Engineer: The target is the DNA phosphorothioation-dependent restriction protein DptG from Sphingomonas, possibly just one domain: MAAPSRLSPSDWATIVTLYERGEKNLRDLAEQFGVSKQAIQQGLHARGITKGSRLAEVTTEVEDVARAERERQVQQATETRDNYAKWTDAIAKMVMSKVINAGKNNGSVATANADVLTLKNAMAVIQKARVESWDILQIEDLLGEGASLPDLNVGEYSESELDAIREGNEASYLEGLEDEDEEGSDDSLDD

The starting minibinder is: SLKKLKLNIYISDNGEFTIEPYENKKGVPILYIFIPKTDDEEERKENIELAKNIGEIFWLAQLR

Predicted complex (target, then binder):
């Protein structure tokens, strides 16, 4: 059972102010004003006072600003990622146009080599800019793990193997041939 | 998990230059480039170089 309060109205005004600002807890107020912790709590409840209500309000406002900033950063990261995807696709399409035209007009696709080398250099420039943008905008942290470049394999197949590939049997045949090259893991750069 | 891209370059007796995308049973994308067959050794080297450069461009295009 709580002891009756012996505090003046002035004392209670001070207690309310300190409690609402979050400057003192119930124990500190009880010690400072010479009453039980329960007496402070009952007096505050009778007055409808909530601990740290002003501090909680400021904390909520800070959290809202931080959330909005994070959402803005995610949007910028997403737009940047999508732009680089569009730019790289455009270069790949230009490569096909150059190769097709070389074969059609010059009778040899090899005449496209100079143009394709130019487009490869453009892709390399775009890729360097992408790496810098991912770092500056923290895209991996915001959007998750990006794709890494896989291993590049070059091979020649016999005519029978080429026939199998063109007829849709390639997956079964290549599965057998790739056993030597498989490491059993596909996760070399998972993070 | 990250997807891996394999680039395989083959010589075609048909004389056609083609690029054929494929996905194996493990979900790995494979890009097959078929280059024209030629008796000219220098042209063969140039066709192979072209295919490698095209493969690198398409390989980089998969990185998003």
């Amino acid at each position: 059972m709580a002891a009756p309060s012996r505090l003046s109205p002035s004392d209670w005004a001070t207690i309310v102010t300190l409690y609402e600002r979050g400057e003192k807890n119930l124990r500190d107020l009880a010690e400072q004003f010479g009453v039980s912790k329960q007496a402070i709590q009952q007096g505050l409840h009778a007055r409808g006072i909530t601990k740290g209500s002003r501090l909680a309000e400021v904390t909520t406002e800070v959290e809202d600003v931080a959330r909005a900033e994070r959402e803005r950063q995610v949007q910028q990261a997403t737009e940047t990622r999508d732009n680089y995807a569009k730019w790289t696709d455009a270069i790949a399409k230009m490569v096909m146009s150059k190769v097709i035209n070389a074969g059609k007009n010059n009778g040899s696709v090899a005449t496209a080599n100079a143009d394709v080398l130019t487009l490869k250099n453009a892709m390399a420039v775009i890729q360097k800019a992408r790496v810098e943008s991912w770092d500056i905008l923290q895209i991996e942290d915001l959007l998750g793990e990006g794709a890494s470049l896989p291993d590049l394999n070059v091979g020649e197949y016999s005519e029978s193997e080429l026939d199998a590939i063109r007829e849709g049997n390639e997956a079964s045949y290549l599965e057998g041939l790739e056993d030597e090259d498989e490491e059993g893991s596909d996760d070399s750069l998972d993070d | 998990s990250l997807k891996k891209l394999k680039l395989n370059i083959y010589i075609s007796d048909n004389g056609e230059f083609t690029i054929e995308p494929y996905e194996n049973k493990k979900g790995v994308p494979i890009l097959y480039i078929f280059i024209p067959k030629t008796d000219d050794e220098e042209e063969r080297k140039e066709n192979i170089e072209l295919a490698k450069n095209i493969g690198e461009i398409f390989w980089l295009a998969q990185l998003r």

Analyst: All structures and binding outcomes here are computed estimates, not measurements.

Engineer: In the binder, Ile11 grazes the target's Glu156 and Leu162, while Pro29 has no lasting contact. Could Ile11→Tyr/Pro29→Ile give a tighter hold?

Analyst: Yes, a tighter predicted hold, making this the current lead. The binder resettles, with Tyr11 against target Leu162 and forming a backbone hydrogen bond with Arg166. Ile29 stays unengaged, so tyrosine's reach is the likelier contributor.

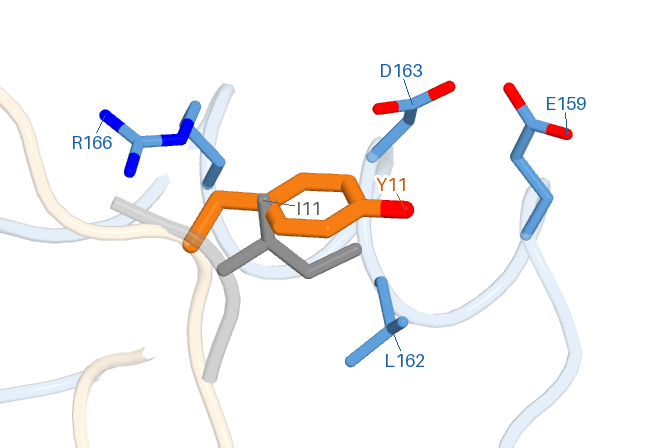
Ile11→Tyr near Leu162 and Arg166, with the old binder overlaid on the new pose: old side chain gray, new orange, target residues blue. The close-ups each come from a single predicted structure, whose polar contacts are dashed; the text goes by what most predictions agree on, which may be fewer bonds.

Engineer: Besides that Tyr11 contact, the binder's helix sets Leu50 among target Val99, Val109, Ala112, Asn113 and Val116. Does Tyr11→Ile/Leu50→Val damage the interface?

Analyst: Yes, predicted binding suffers badly. Ile11 only brushes Arg166, and Val50 keeps just Val109 and Asn113. Valine probably underfills this largely hydrophobic patch, though losing tyrosine may also matter.

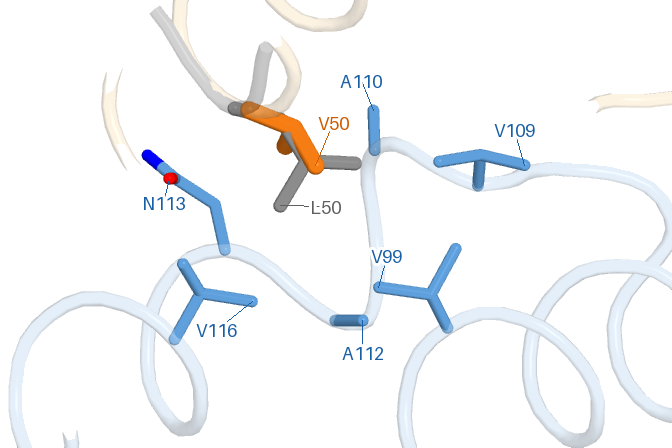
Leu50→Val beside target Val99, Val109, Asn113 and Val116.

Engineer: Binder Tyr32 rests on target Leu177, and Tyr11 on Leu162. How should Tyr11→Trp/Tyr32→Ile rank against the current lead?

Analyst: Below it, as modelled. The binder shifts, Trp11 merely skims Glu156, and Ile32 moves to Tyr157 and Ile165. A bigger ring apparently cannot reproduce Tyr11's fit.

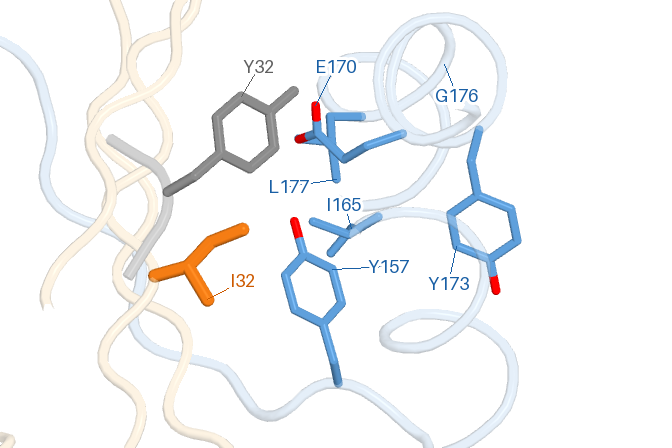
Tyr32→Ile near target Tyr157, Ile165 and Leu177.

Engineer: Binder Tyr22 has no regular partner, while loop residue Pro36 meets target Val109. Could Tyr22→Met/Pro36→Ala tighten the hold?

Analyst: No, a looser hold is predicted. Met22 finds Leu174, but Ala36 loses Val109. Proline may supply both nonpolar contact and loop stiffness.

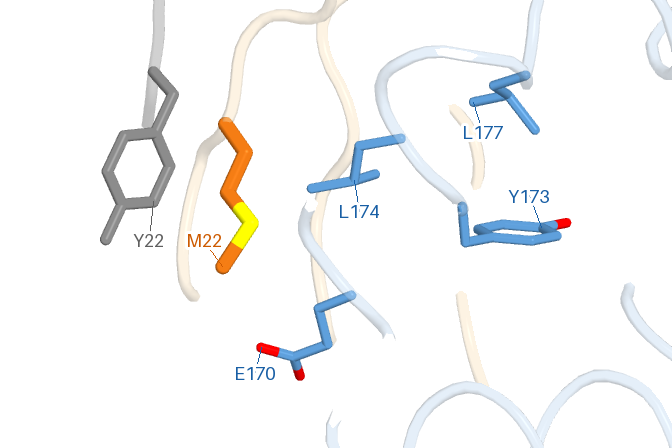
Tyr22→Met near target Tyr173 and Leu174.

Engineer: Binder Trp59 covers target Leu149 and Leu152 and hydrogen-bonds to Pro150's backbone. Leu50 occupies the Val109 patch. Is Leu50→Ala/Trp59→Arg harmful?

Analyst: Yes, predicted binding suffers severely, and no reliable arrangement emerges. Stripping hydrophobic bulk from both sites is a plausible cause.

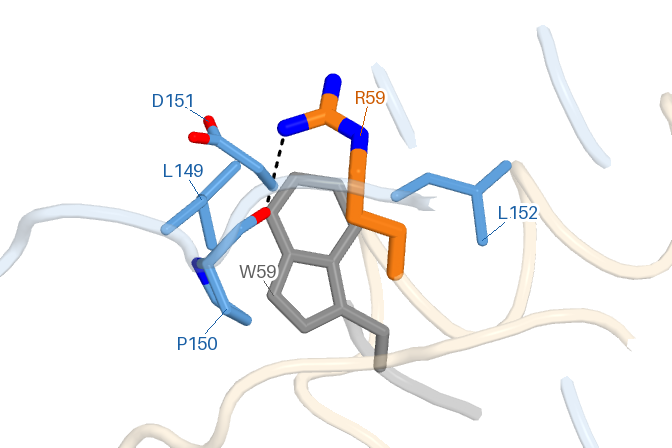
Trp59→Arg by target Leu149, Pro150 and Leu152.

Engineer: Binder Leu2 touches target Ser148 and Pro150, and Ile54 touches Val95. Where does Leu2→His/Ile54→Met rank?

Analyst: Below the current lead in predicted binding. Met54 adds Val99, while His2 only grazes Asp151 and Asp191. Lost leucine packing or crowding by methionine could be responsible.

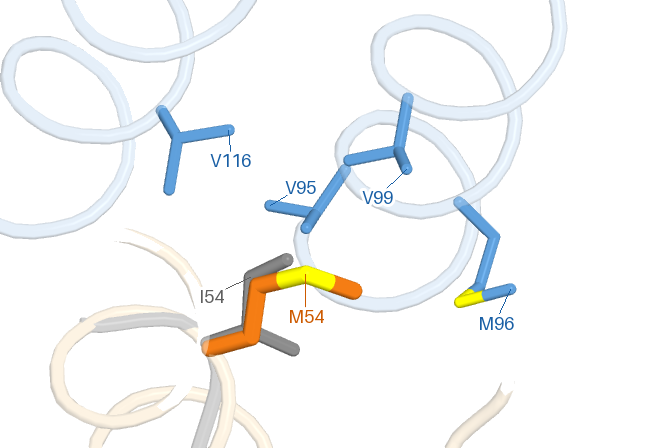
Ile54→Met beside target Val95 and Val99.

Engineer: Binder Arg44 lies against target Glu159, and Asn47 brushes Val109 and Ala110. Could Arg44→Gln/Asn47→Asp strengthen the grip?

Analyst: No, the expected grip is far weaker, with no dependable placement. Both swaps make the binder more negative, which may sit poorly with the target's acidic tail.

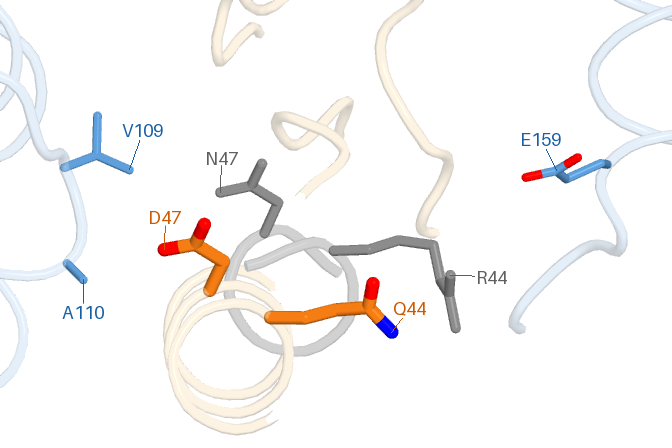
Arg44→Gln/Asn47→Asp with target Val109, Ala110 and Glu159.

Engineer: Binder Glu56 forms a salt bridge with target Lys120, and Leu50 sits between Val99 and Val116. Does Leu50→Phe/Glu56→Asp hurt?

Analyst: Yes, predicted binding falls sharply, leaving the binder's position uncertain. Phenylalanine may overfill the patch, and the shorter aspartate may struggle to reach Lys120.

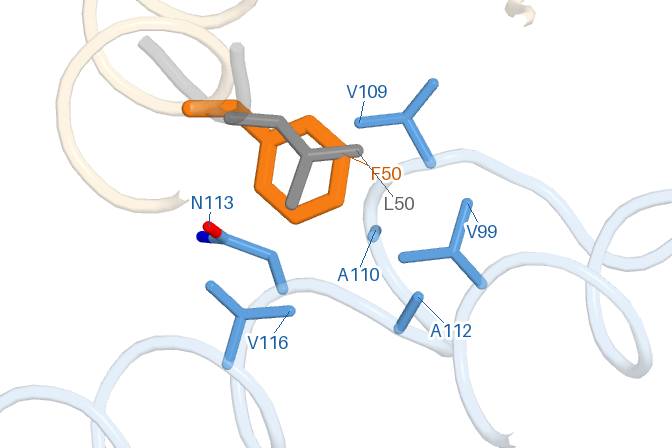
Leu50→Phe by target Val99, Val109 and Val116.

Engineer: Binder Tyr32 contacts target Leu177, and Trp59 the Leu149–Leu152 loop. How does Tyr32→Val/Trp59→Asn compare?

Analyst: Far below the current lead, as modelled. The binder moves and Val32 hardly reaches Leu162. Asn59 keeps the hydrogen bond to Pro150 but loses both leucines, suggesting that the bond cannot substitute for the ring.

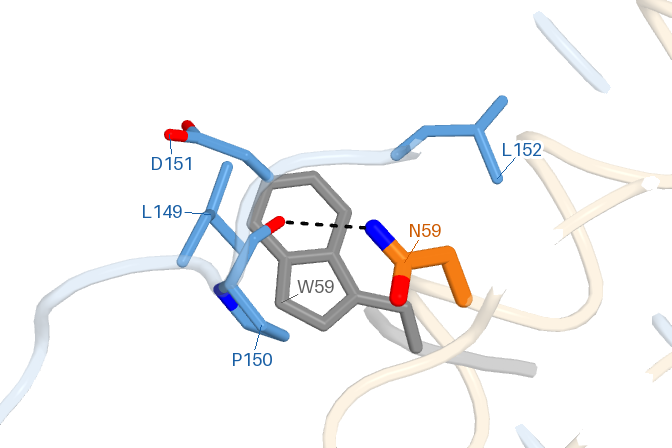
Trp59→Asn beside target Leu149, Pro150 and Leu152.

Engineer: On the binder's strands, Ile9 meets target Tyr157 and Ile19 meets Met96. Could Ile9→Asp/Ile19→Phe give a firmer hold?

Analyst: No, a looser one is predicted. The binder slides, and neither new residue keeps a partner. Aspartate probably suits this nonpolar spot poorly, though phenylalanine could share responsibility.

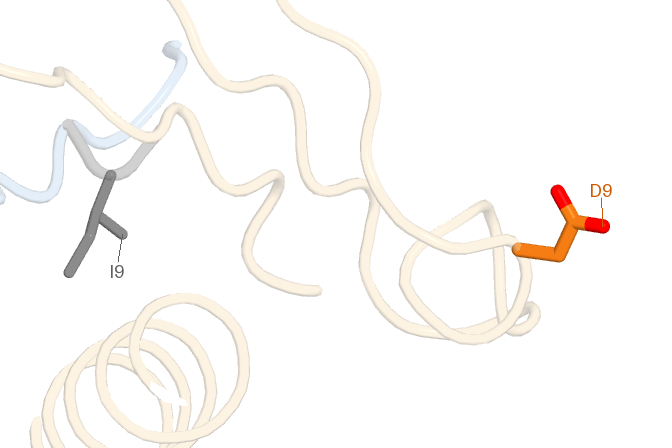
Ile9→Asp, with the old binder overlaid on the new pose and no target residue close enough to draw.

Engineer: Back to binder Arg44, against target Glu159, and Asn47, skimming Val109 and Ala110. Does Arg44→Ser/Asn47→Arg damage the interface?

Analyst: Yes, binding likely suffers. Arg47 leans on Val109, but Ser44 loses Glu159. Net charge is unchanged, so arginine's location may matter too.

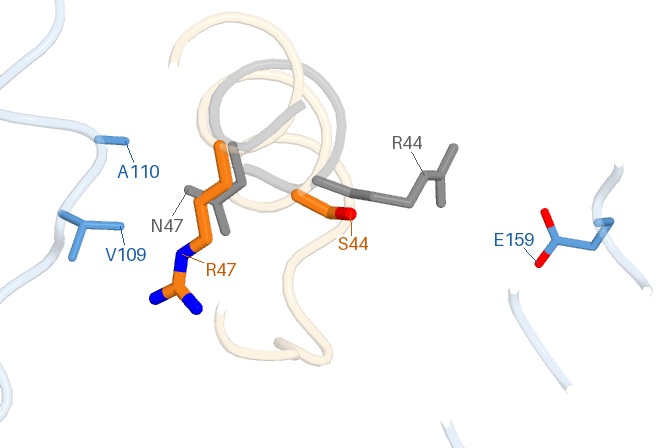
Arg44→Ser/Asn47→Arg with target Val109, Ala110 and Glu159.

Engineer: Binder Phe34 makes no consistent contact, and Ile54 rests on target Val95. Where should Phe34→Tyr/Ile54→Ala rank?

Analyst: Above the current lead in predicted binding, so it takes over. Tyr34 remains unengaged and Ala54 only brushes Val95 and Val116. The binder repositions, giving up some backbone hydrogen bonds, while its Ile57 gains Ala92 and Met123 and its Leu7 gains Tyr157. Alanine may let the helix seat better, although neither swap is isolated.

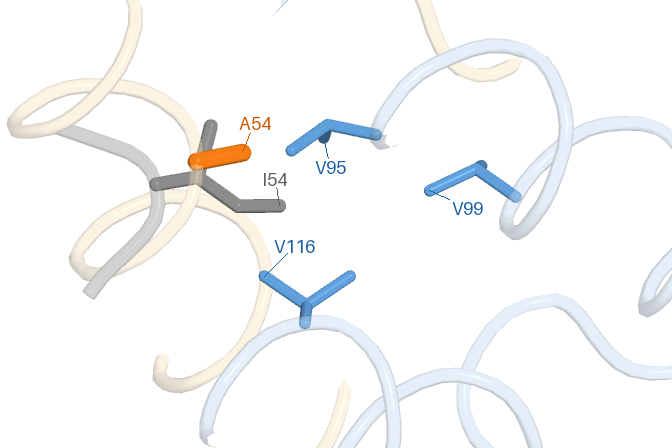
Ile54→Ala beside target Val95, Val99 and Val116.

Engineer: Binder Tyr10 now touches target Glu170 and Tyr173, and Leu63 touches Arg130, Trp134 and Leu149. Could Tyr10→Trp/Leu63→Phe tighten the hold?

Analyst: No, the predicted hold is much looser. The binder docks differently, with Trp10 at Ala92, Lys93 and Met96 and Phe63 unpartnered. The larger rings may not fit the previous arrangement.

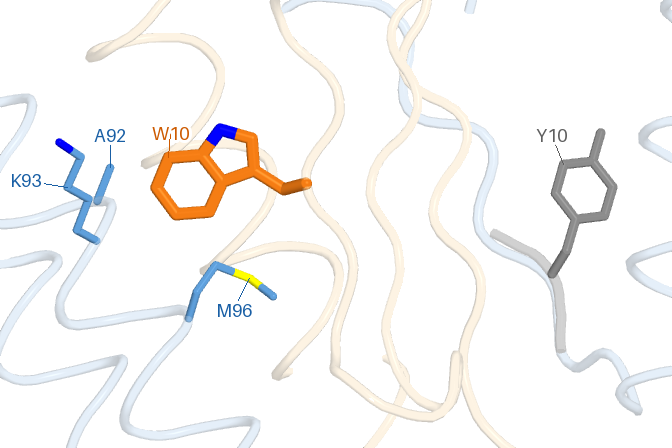
Tyr10→Trp near target Ala92, Lys93 and Met96, with the old binder overlaid on the new pose.

Engineer: Binder Pro36 meets target Val109, and Glu43 hydrogen-bonds to Ser108. Is Pro36→Leu/Glu43→Ala damaging?

Analyst: Yes, heavily, in the predictions. Both contacts disappear as the binder shifts. Leucine, like alanine, misses Val109, hinting that proline's shape matters, and Ala43 lacks a hydrogen-bonding side chain.

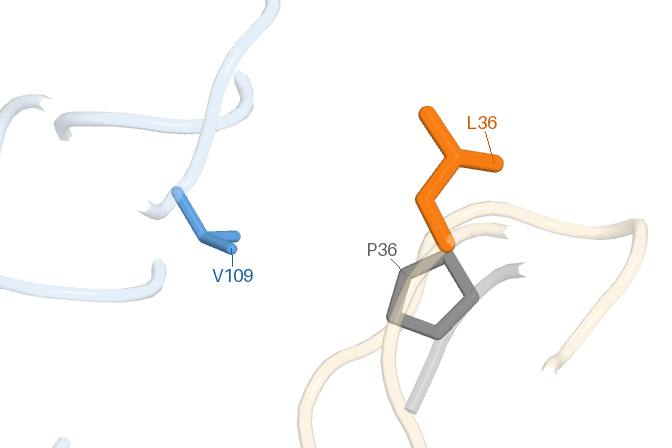
Pro36→Leu near target Val109.

Engineer: Binder Asn8 grazes target Tyr173 and Leu174, while Glu56 pairs with Lys120 and touches Leu152. How does Asn8→Arg/Glu56→Lys rank?

Analyst: Far below the current lead, as computed. In a shifted arrangement, Arg8 just skims Tyr157 and Lys56 lies against Lys120. Trading a salt bridge for like charges is the likely cost.

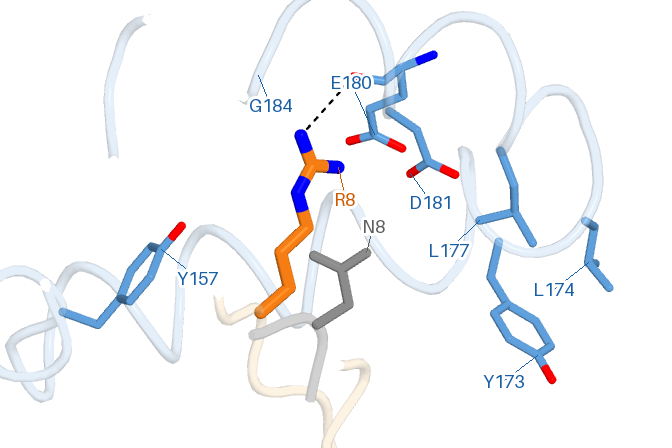
Asn8→Arg near target Tyr157, Tyr173 and Leu174.

Engineer: Binder Tyr22 lacks a stable partner. Leu60 touches target Met123, Gln127 and Leu152, with a backbone hydrogen bond involving Arg130. Could Tyr22→Phe/Leu60→Glu improve the grip?

Analyst: No, a weaker grip is expected. The binder moves and Phe22 reaches Arg166. Glu60 keeps Met123 and Gln127, trades Leu152 for Leu149, and its backbone bond passes to Gln127. Charge among these mostly nonpolar neighbours may be costly.

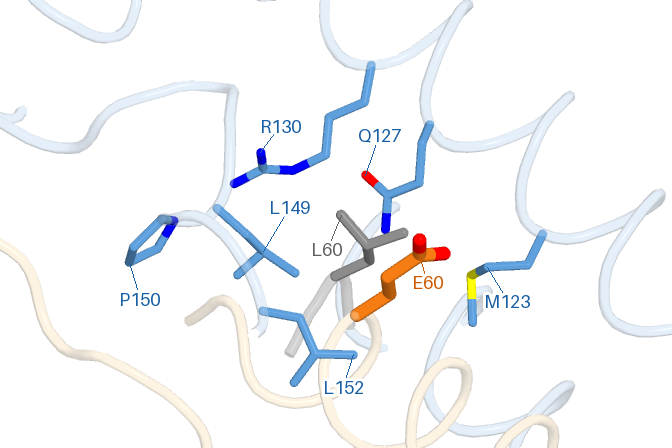
Leu60→Glu among target Met123, Gln127, Arg130 and Leu149.

Engineer: Binder Ile9 contacts target Tyr157 and Ile165, and Leu63 contacts Arg130, Trp134 and Leu149. Does Ile9→Val/Leu63→Ile harm the interface?

Analyst: No, binding likely holds at about the same level, and the current lead stays. The binder shifts, Val9 grazes Ile165, and Ile63 meets Ala85. Similar aliphatic side chains seem tolerated, though the contacts don't explain why.

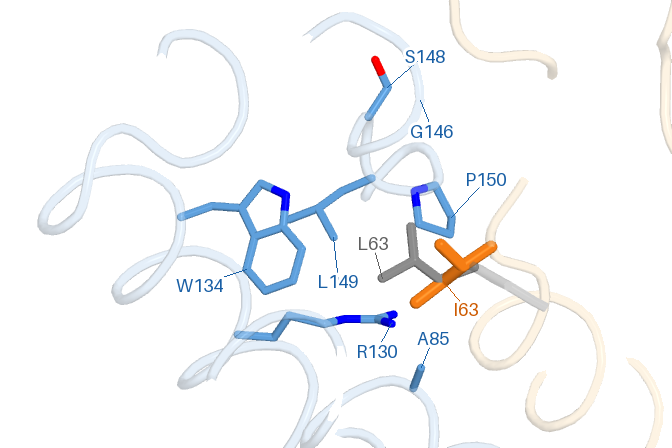
Leu63→Ile near target Ala85, Arg130, Trp134 and Leu149.

Engineer: Which design comes out best overall?

Analyst: The one carrying Ile11→Tyr/Pro29→Ile/Phe34→Tyr/Ile54→Ala, predicted to bind far better than the start, with a confidently modelled interface: SLKKLKLNIYYSDNGEFTIEPYENKKGVIILYIYIPKTDDEEERKENIELAKNAGEIFWLAQLR

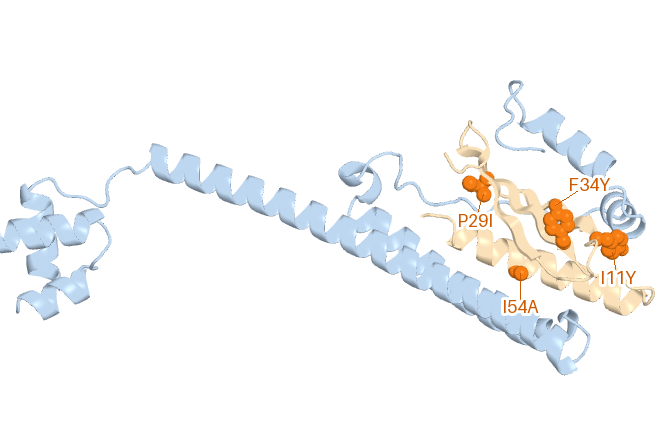
The final complex, with the target pale blue, the binder pale orange and side chains changed from the start as orange spheres.

Engineer: What does this target want from a binder?

Analyst: Swaps came in pairs, so individual preferences are inferences. The predictions favor a hydrophobic helix face: Leu50 in the target's Val99–Val109–Val116 patch, Ile57 and Phe58 against Ala92 and Val95, Trp59 on Pro150 and Leu152, and Leu60 by Met123. Binder position 54 does well small, at least alongside Tyr34.

Around that face, they favor Glu56 for target Lys120, Glu43 for Ser108 and Pro36 for Val109. Arg44 seems worth keeping, although it ends up near the like-charged Arg166. On the strands, they favor Tyr11 by target Ile165 and Arg166, Tyr10 by Tyr173 and Tyr32 by Leu174, and positions 9 and 63 appear to suit aliphatic residues.

They argue against resizing Leu50, replacing Trp59 with a polar residue, shortening or reversing the charge of Glu56, putting acids at binder positions 9, 47 or 60, and using larger rings at 10, 11 or 63.